Researcher: The target is an ABM domain-containing protein from Actinomycetes, with this sequence: MNSPQNPQNKAATTATAEASIQTEIIVAGRVFVPAEDVETFIAEAQSTYPIAAANPGNVLISFCVDDAATGTVTVLEQWTSQEALDRHLATPEVTALFTKWGPHMRNEVRKFDALNERDPRA

The starting binder is a nanobody: EVQLVESGGGLVQPGRSLTLSCAASGFGSPIILIGWYRQAPGKQRELVAAINSGNTQYADSVKGRFTISRDNAKNSIYLQMNSLRPEDTALYYCAASQESWFTPFYWGQGTQVTVSS

Folding the sequences together gives this model.
Amino acid sequence: MNSPQNPQNKAATTATAEASIQTEIIVAGRVFVPAEDVETFIAEAQSTYPIAAANPGNVLISFCVDDAATGTVTVLEQWTSQEALDRHLATPEVTALFTKWGPHMRNEVRKFDALNERDPRA
Amino acid sequence: EVQLVESGGGLVQPGRSLTLSCAASGFGSPIILIGWYRQAPGKQRELVAAINSGNTQYADSVKGRFTISRDNAKNSIYLQMNSLRPEDTALYYCAASQESWFTPFYWGQGTQVTVSS
Repeated sequence: MNSPQNPQNKAATTATAEASIQTEIIVAGRVFVPAEDVETFIAEAQSTYPIAAANPGNVLISFCVDDAATGTVTVLEQWTSQEALDRHLATPEVTALFTKWGPHMRNEVRKFDALNERDPRA
Repeated sequence: EVQLVESGGGLVQPGRSLTLSCAASGFGSPIILIGWYRQAPGKQRELVAAINSGNTQYADSVKGRFTISRDNAKNSIYLQMNSLRPEDTALYYCAASQESWFTPFYWGQGTQVTVSS
């Protein structure tokens, strides 16, 4: 025997009202390649910029030569989610970059979960 | 422990063909076979051919002559090398990664390919 229930009774209160916090990802650090290769490397790395721009989860991507004499390249990336970063890393263009350059580079880039974004002067 | 075993190298005349094989063994970690690299005397190790997430990549110098293939059931990759030239002479390495980002992490011992009359 089923009791009639109030049909206007919404069950919206059973879920915790936790803010859905999308954890952003910061990728930052340095890559070192032989100095004679740095111009070629940076051009090929920067050729992935349109791939990142087409990914709606890309906030920032920047590869810059820090020191050409030591082959030092600074990497800074920001992604709205781990899933967005994973889609980027799986593209043919990005995988081709790592497959070609992997034997020639020392990679000191790290990934961080980003929380509490705010003005650095706040 | 992961081991990559290359085979199929040898001395051949220009214009001939060779097939290189690489089998991965060792258990306890996922392995992604990446492809073939080569190192000629006095040169840096360079990519020859790779299979990345269903795509193939070839060095410009070997396009149209070399073909990479994979047999997932045998955990193996192959390099068919046709129309060999003296400049293909090198030590050929198979490479693999445990990361899905296709950075070489494991290397085989290498198999020598020598192309000369």

How does it sit on the target?

Modeller: Mostly against a helical stretch. In the binder's framework, Tyr37 hydrogen-bonds to the backbone of target Thr99, Leu47 rests on that threonine, Tyr37 and Trp107 meet target Pro103, and the Arg45 backbone hydrogen-bonds to target His104. In CDR2, Asn52 touches target Thr95 and hydrogen-bonds to Thr99, while Gln57 lies against target Ala96. In CDR3, Trp101 meets target Leu89.

Numbering is sequential along each chain, not by an antibody scheme. All structures and binding outcomes here are computational estimates, and none has been measured.

Researcher: What do the binder mutations Q57F in CDR2 and W101R in CDR3 do?

Modeller: Predicted binding is greatly reduced. They replace the side chains touching target Ala96 and Leu89, and no reliable pose emerges. A charged arginine may suit that leucine poorly, but either mutation could be responsible.

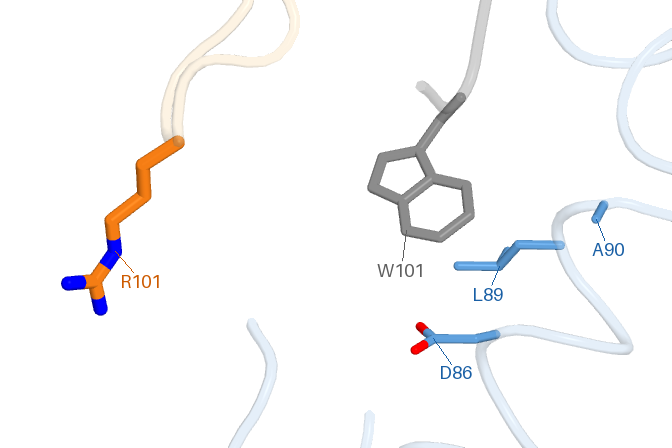
W101R laid onto the earlier pose near target Asp86, Leu89 and Ala90, with the old side chain gray, the new one orange and target residues blue. These views use one predicted model apiece and draw its polar contacts as dashes; the text follows the consensus of the predictions, so the two can differ.

Researcher: And A50Q with Q57W, both in CDR2?

Modeller: This candidate's predicted binding is sharply reduced. Ala50 only grazes target Thr99, and Gln57 lies on target Ala96. Larger side chains might crowd the helix, though the new pose is too uncertain to tell.

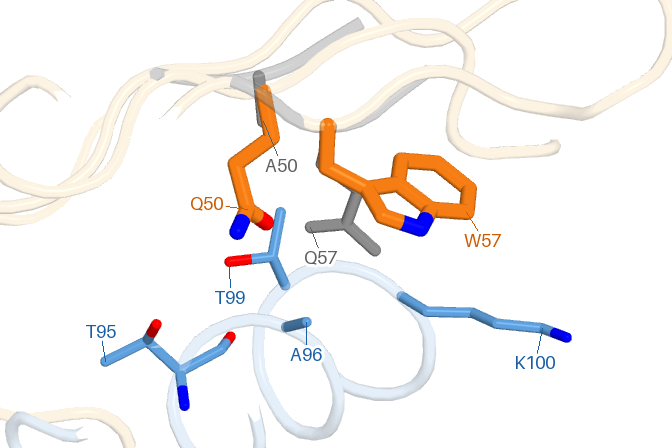
Q57W and A50Q laid onto the earlier pose, beside target Thr95, Ala96, Thr99 and Lys100.

Researcher: What about A50G and Q57G, with I34Y in CDR1 and P104Y in CDR3?

Modeller: Predicted binding is reduced. Originally Ile34 and Ala50 brush target Thr99, Gln57 meets target Ala96, and Pro104 has no stable contact. Glycines remove packing surface and loosen the backbone, which may matter, but this candidate cannot be placed with confidence.

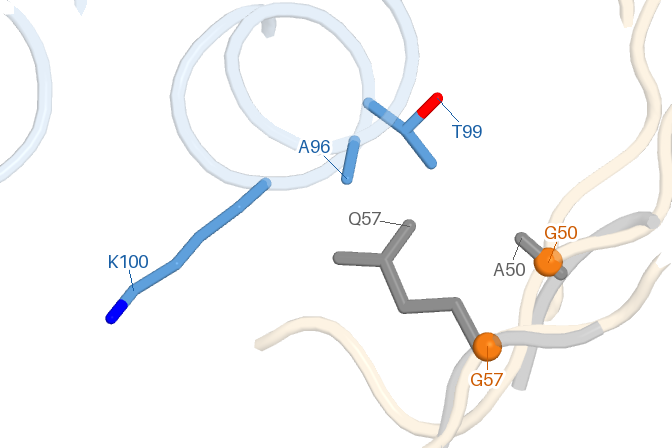
Q57G and A50G laid onto the earlier pose, beside target Ala96, Thr99 and Lys100.

Researcher: How do F102Y and P104S in CDR3 fare?

Modeller: They leave predicted binding essentially unchanged. Where Phe102 skims target Phe98, the tyrosine lies against target Val27, Leu89 and Val109 and hydrogen-bonds to Glu77. Binder position 104 stays unengaged. The added contacts bring no clear gain, so the starting design is kept.

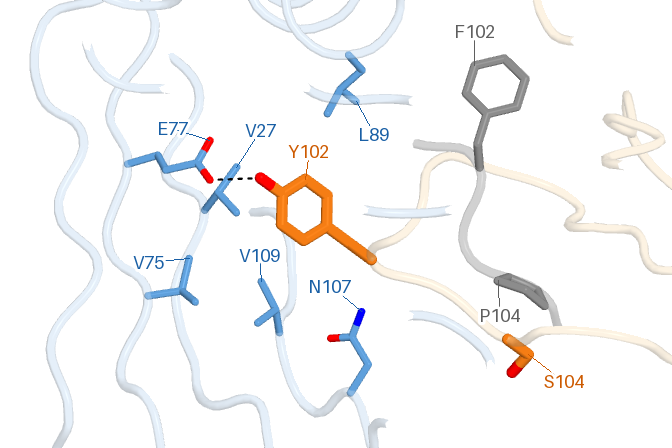
F102Y and P104S, with the old binder laid onto the new pose, near target Val27, Glu77, Leu89 and Val109.

Researcher: What happens with A50D and N55S in CDR2?

Modeller: Predicted binding is strongly reduced. The original residues lightly touch target Thr99 and Pro92, respectively, and the candidate has no dependable pose. Burying an aspartate's charge against the helix could be costly, although the serine's effect cannot be separated.

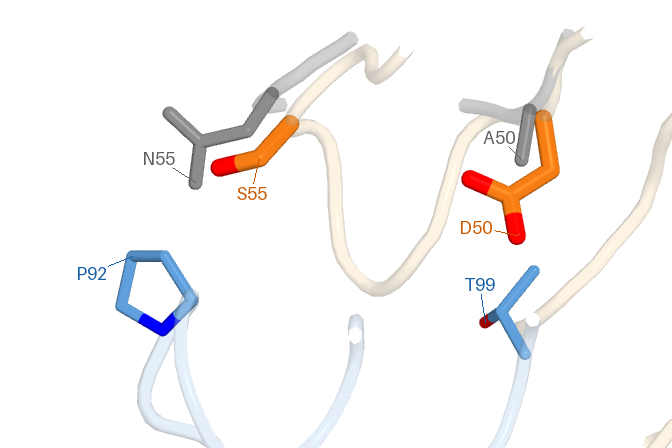
N55S and A50D laid onto the earlier pose, near target Pro92 and Thr99.

Researcher: And S100L with T103N in CDR3?

Modeller: Predicted binding is improved, making this the best design so far. Ser100 has no lasting contact, whereas leucine reaches target Leu89, a plausible hydrophobic gain. Binder position 103 gives up its faint touch on target Phe98. In CDR2, Asn52 gains a hydrogen bond to the backbone of target Thr95, and Asn55 also bonds to that threonine.

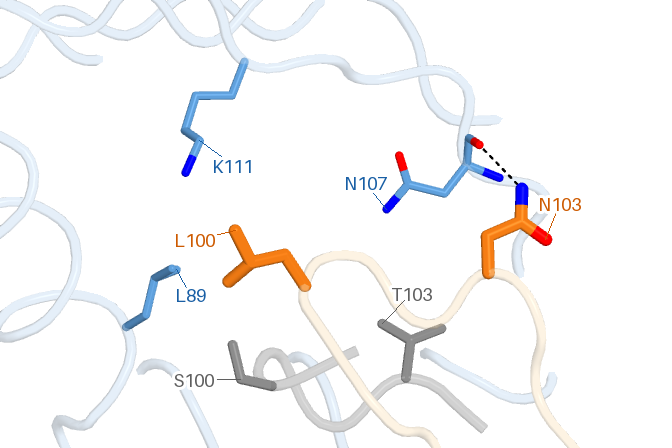
S100L and T103N, with the old binder laid onto the new pose, near target Leu89, Asn107 and Lys111.

Researcher: On that design, what do I34M in CDR1, N55V and Q57V in CDR2, and F105W in CDR3 do?

Modeller: Together they improve predicted binding, and all are carried forward. Val55 gives up hydrogen bonds to target Ala90 and Thr95 but stays on Pro92. Val57 adds target Thr95 to the glutamine's contacts with Ala96 and Thr99. Met34, like the isoleucine, is unengaged, and Trp105 keeps target Gly102 while losing Pro103.

Binder Ala50 now rests on target Thr99, and Asn52 trades its hydrogen bonds for ones to target Thr95 and the Leu89 backbone. Compact valines may help CDR2 fit the helix, but no mutation is isolated.

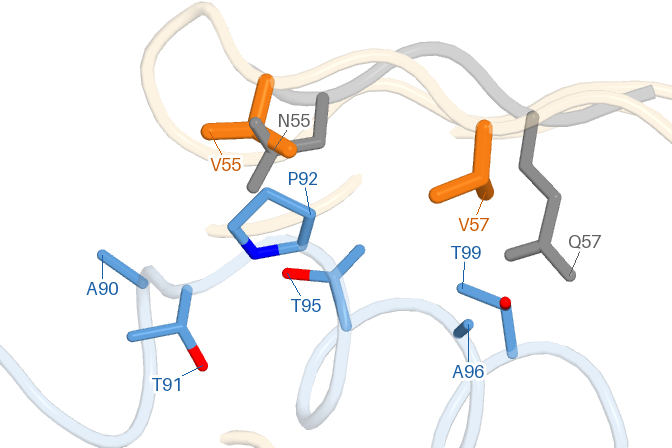
N55V and Q57V beside target Ala90, Pro92, Thr95, Ala96 and Thr99.

Researcher: What about V55T and V57T, with F102Y and W105P?

Modeller: Predicted binding is greatly reduced. Thr55 still meets target Pro92, but Thr57 retains only target Ala96. In CDR3, Tyr102 loses the phenylalanine's contacts with target Val27, Val109, Arg110 and Lys111, and Pro105 leaves target Gly102. New contacts, including a salt bridge from binder Glu99 to target Lys111, apparently cannot offset the lost packing.

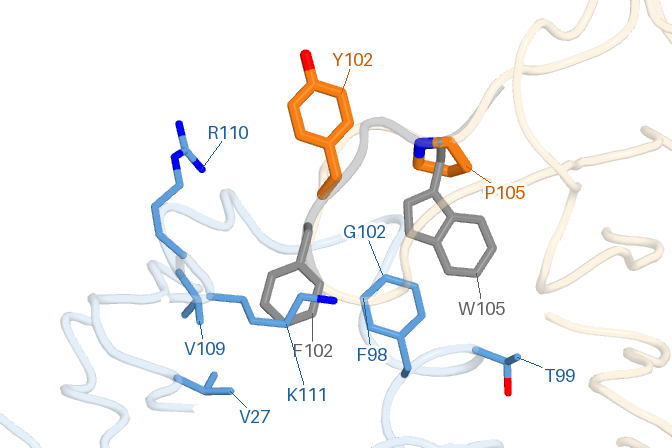
F102Y and W105P near target Val27, Gly102, Val109, Arg110 and Lys111.

Researcher: And G28I in CDR1 with S97V in CDR3?

Modeller: With these, predicted binding is improved, and both are kept. Neither position touches the target consistently before or after, so the contacts do not explain the gain.

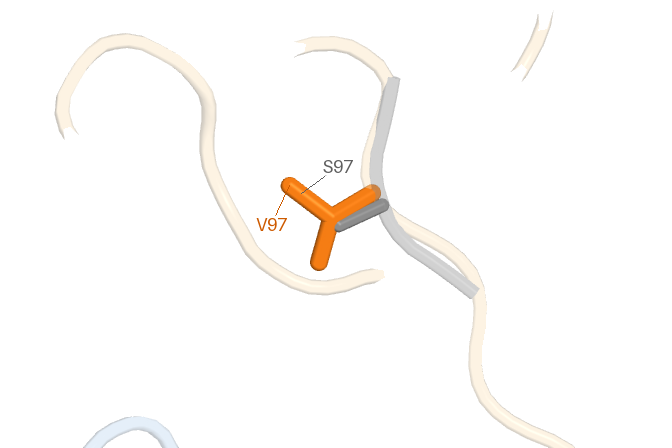
S97V, with no target residue close enough to be drawn.

Researcher: How does V57L fare alongside E99V, W101Q and F102V in CDR3?

Modeller: Predicted binding is sharply reduced, and the pose shifts. Trp101 lies against target Asn107 and Val109, its backbone hydrogen-bonding to Asn107, and glutamine keeps none of this. Val102 merely brushes target Asn107 in place of Val109, Arg110 and Lys111. Leu57 adds target Thr99, binder position 99 stays unengaged, and binder Arg45 loses its bond to target His104. Removing both aromatic rings may unseat CDR3.

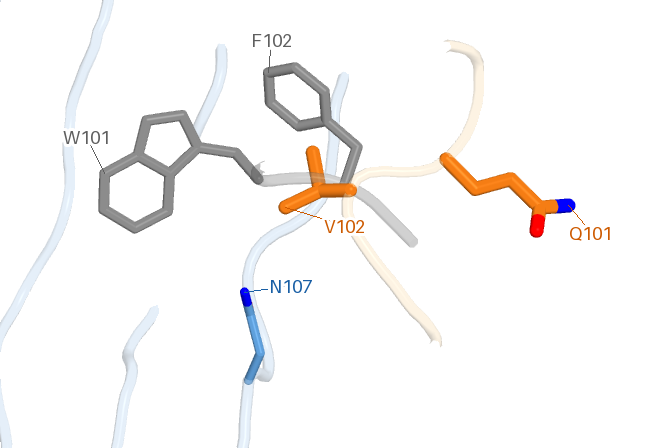
W101Q and F102V, with the old binder laid onto the new pose, near target Asn107.

Researcher: What about A50S with W101T?

Modeller: That pair leaves predicted binding much reduced. Ser50 touches target Thr99 as alanine does, but Thr101 holds only target Val109, losing Asn107. Binder Asn52 also stops packing against target Thr95. Threonine may be too small to stand in for tryptophan, though the serine could contribute.

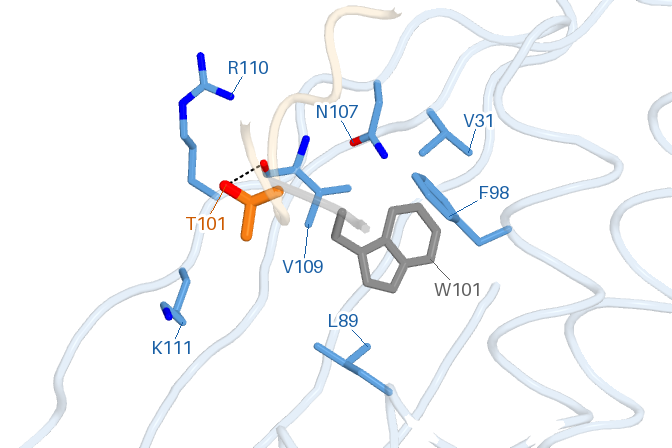
W101T among target Val31, Leu89, Phe98, Asn107 and Val109.

Researcher: And T56P in CDR2 with F102S?

Modeller: Predicted binding is reduced. Ser102 exchanges packing against target Val109, Arg110 and Lys111 for a glancing contact with Asn107. Binder position 56 has no regular contact either way, but neighbouring Val55 loses target Thr95, so proline may disturb CDR2.

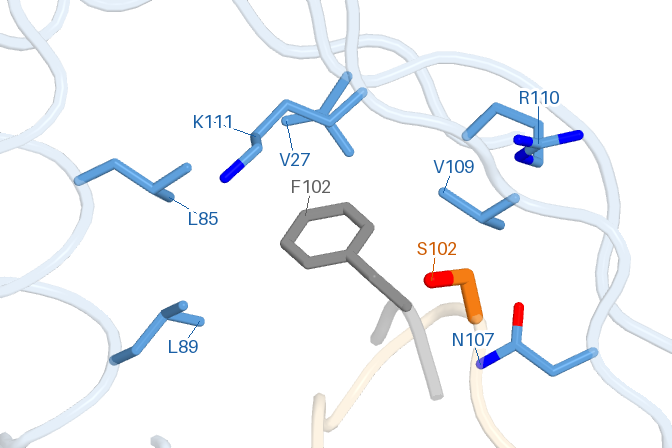
F102S near target Asn107, Val109, Arg110 and Lys111.

Researcher: What do I32K and L33V in CDR1 do?

Modeller: They improve predicted binding and join the best design so far. Position 32 remains unengaged, Val33 touches target Thr99 more lightly than leucine does, and binder Val55 loses target Thr95. These contacts do not account for the improvement. They also show that losing this Val55 contact need not be harmful.

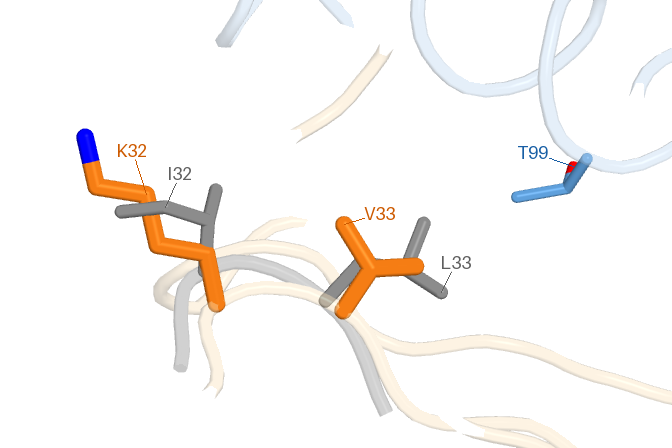
L33V and I32K with target Thr99.

Researcher: How about V33I in CDR1, G54E in CDR2, and F102S and P104E in CDR3?

Modeller: Predicted binding is about unchanged, so none is kept. Ile33 moves from grazing target Thr99 to resting on Phe98, while Ser102 gives up target Val27 and Lys111 and only skims Phe98. Positions 54 and 104 remain unengaged. Gains elsewhere, such as binder Tyr37 against target Thr99 and binder Leu47 against target Lys100, may balance the losses.

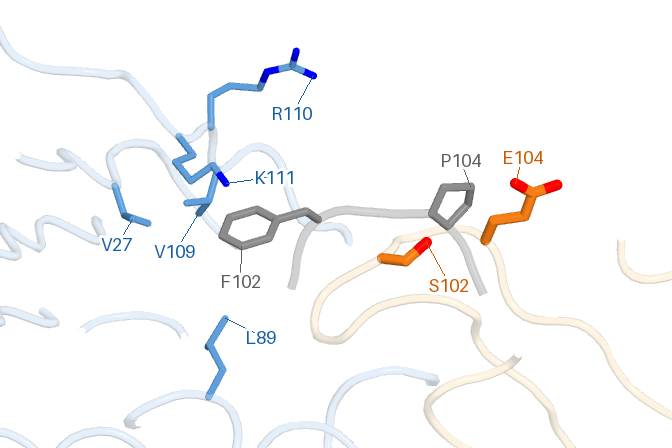
F102S and P104E near target Val27, Leu89, Val109 and Lys111.

Researcher: And P30S in CDR1, with Q98E, E99G and F102S in CDR3?

Modeller: Here predicted binding is improved, and all are carried forward. Binder positions 30, 98 and 99 have no persistent contact before or after. Ser102 drops target Val27 and Lys111 and just brushes Asn107. Meanwhile binder Tyr37, Leu47 and Leu100 gain packing against target Thr99, Lys100 and Thr95, respectively. The loop may settle differently, but F102S accompanies mixed outcomes and cannot take the credit alone.

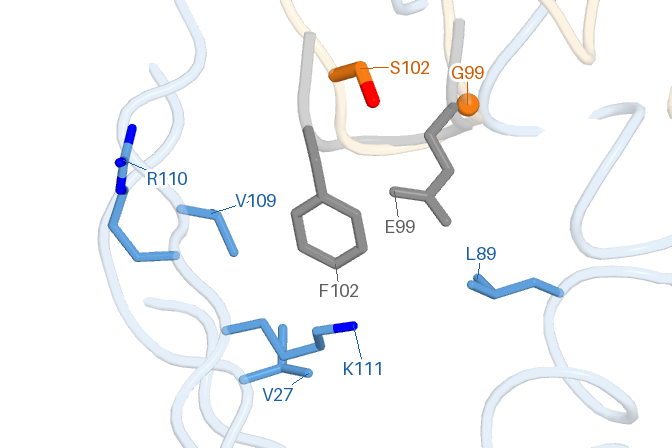
F102S and E99G near target Val27, Leu89, Val109 and Lys111.

Researcher: What happens with V33I, N52S, V57Y and W101F, spanning all three CDRs?

Modeller: Predicted binding is greatly reduced, with no trustworthy pose. Beforehand, Val33 grazes target Thr99, Asn52 hydrogen-bonds to target Leu89 and Thr95, and Val57 covers target Thr95 and Ala96. Trp101 sits in a largely hydrophobic target pocket of Val27, Val31, Phe63, Val75, Phe98, Asn107 and Val109. Phenylalanine might underfill it, serine might fall short of those bonds, or tyrosine might crowd the helix.

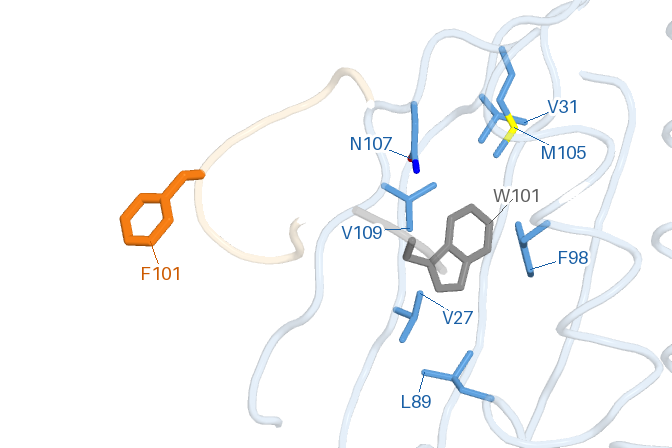
W101F laid onto the earlier pose, among target Val27, Val31, Phe98, Asn107 and Val109.

Researcher: And I28T, V33I and G54E, with L100A in CDR3?

Modeller: The combination strongly reduces predicted binding. Leu100 spans target Leu89, Val94, Thr95 and Phe98, whereas alanine reaches only Leu89, and binder Trp101 loses target Val27. Position 28 stays unengaged, while Ile33 and Glu54 gain target Phe98 and Ala90, respectively. V33I and G54E also occur in an essentially neutral candidate, so the shortened leucine is a likely, though unproven, cause.

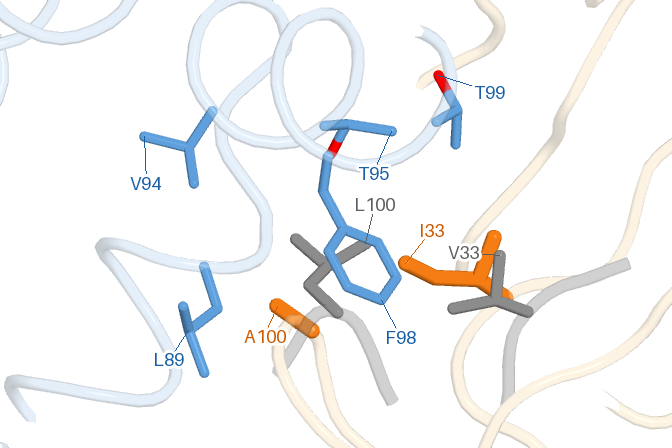
L100A and V33I beside target Leu89, Val94, Thr95, Phe98 and Thr99.

Researcher: What about V55W with W101K?

Modeller: Predicted binding is sharply reduced. Val55 ordinarily rests on target Pro92 and Trp101 fills the pocket, but their replacements cannot be reliably placed. Lysine's charge probably suits that nonpolar site badly, and extra bulk in CDR2 may add to the cost.

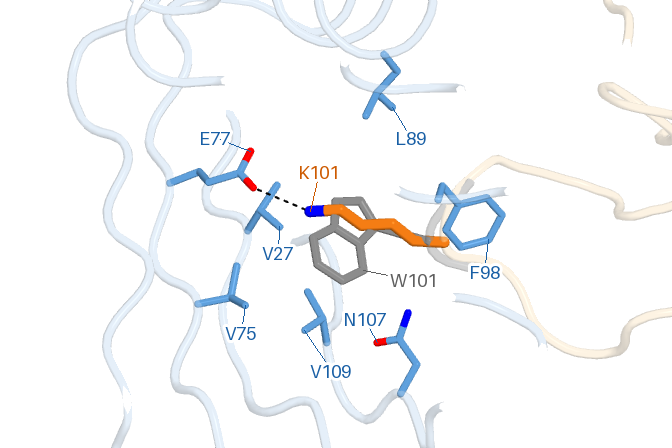
W101K near target Val27, Val75, Glu77, Phe98 and Val109.

Researcher: Which design is best overall?

Modeller: The one that adds P30S, Q98E, E99G and F102S to the earlier G28I, I32K, L33V, I34M, N55V, Q57V, S97V, S100L, T103N and F105W. Its predicted binding is greatly improved over the start, and its interface is modelled with confidence. Its sequence is: EVQLVESGGGLVQPGRSLTLSCAASGFISSIKVMGWYRQAPGKQRELVAAINSGVTVYADSVKGRFTISRDNAKNSIYLQMNSLRPEDTALYYCAAVEGLWSNPWYWGQGTQVTVSS

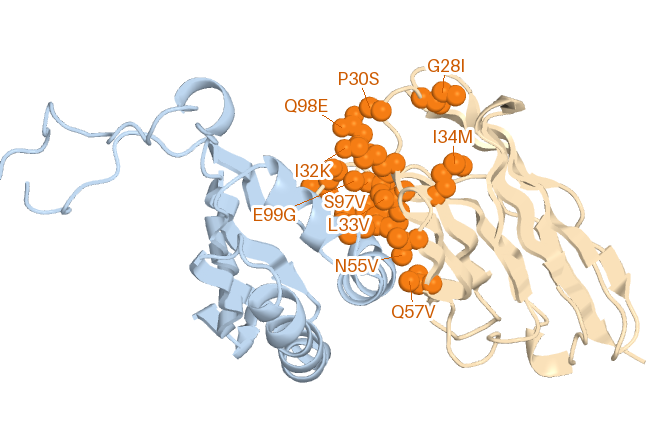
The whole final complex, with the target pale blue, the binder pale orange and side chains that differ from the start as orange spheres.

Researcher: What does this target want from a binder?

Modeller: The predictions favor a hydrophobic CDR3 anchor: tryptophan at 101 in the pocket around target Val27, Phe63, Phe98 and Val109, and leucine at 100 against target Leu89, Val94, Thr95 and Phe98. Nearby, binder Asn103 hydrogen-bonds to the backbone of target Asn107, and binder Trp105 covers target Gly102 and Pro103.

Along the helix, they favor a compact CDR2, with alanine at 50, valines at 55 and 57, and Asn52 supplying hydrogen bonds. Framework Tyr37, Arg45, Leu47 and Trp107 hold the target's stretch from Thr99 to His104, though no candidate varies them. Binder position 102 need not be aromatic.

They disfavor replacing Trp101 or Ala50, shortening Leu100, or putting an aromatic ring at 57. Every candidate doing so has reduced predicted binding, although each carries other mutations too.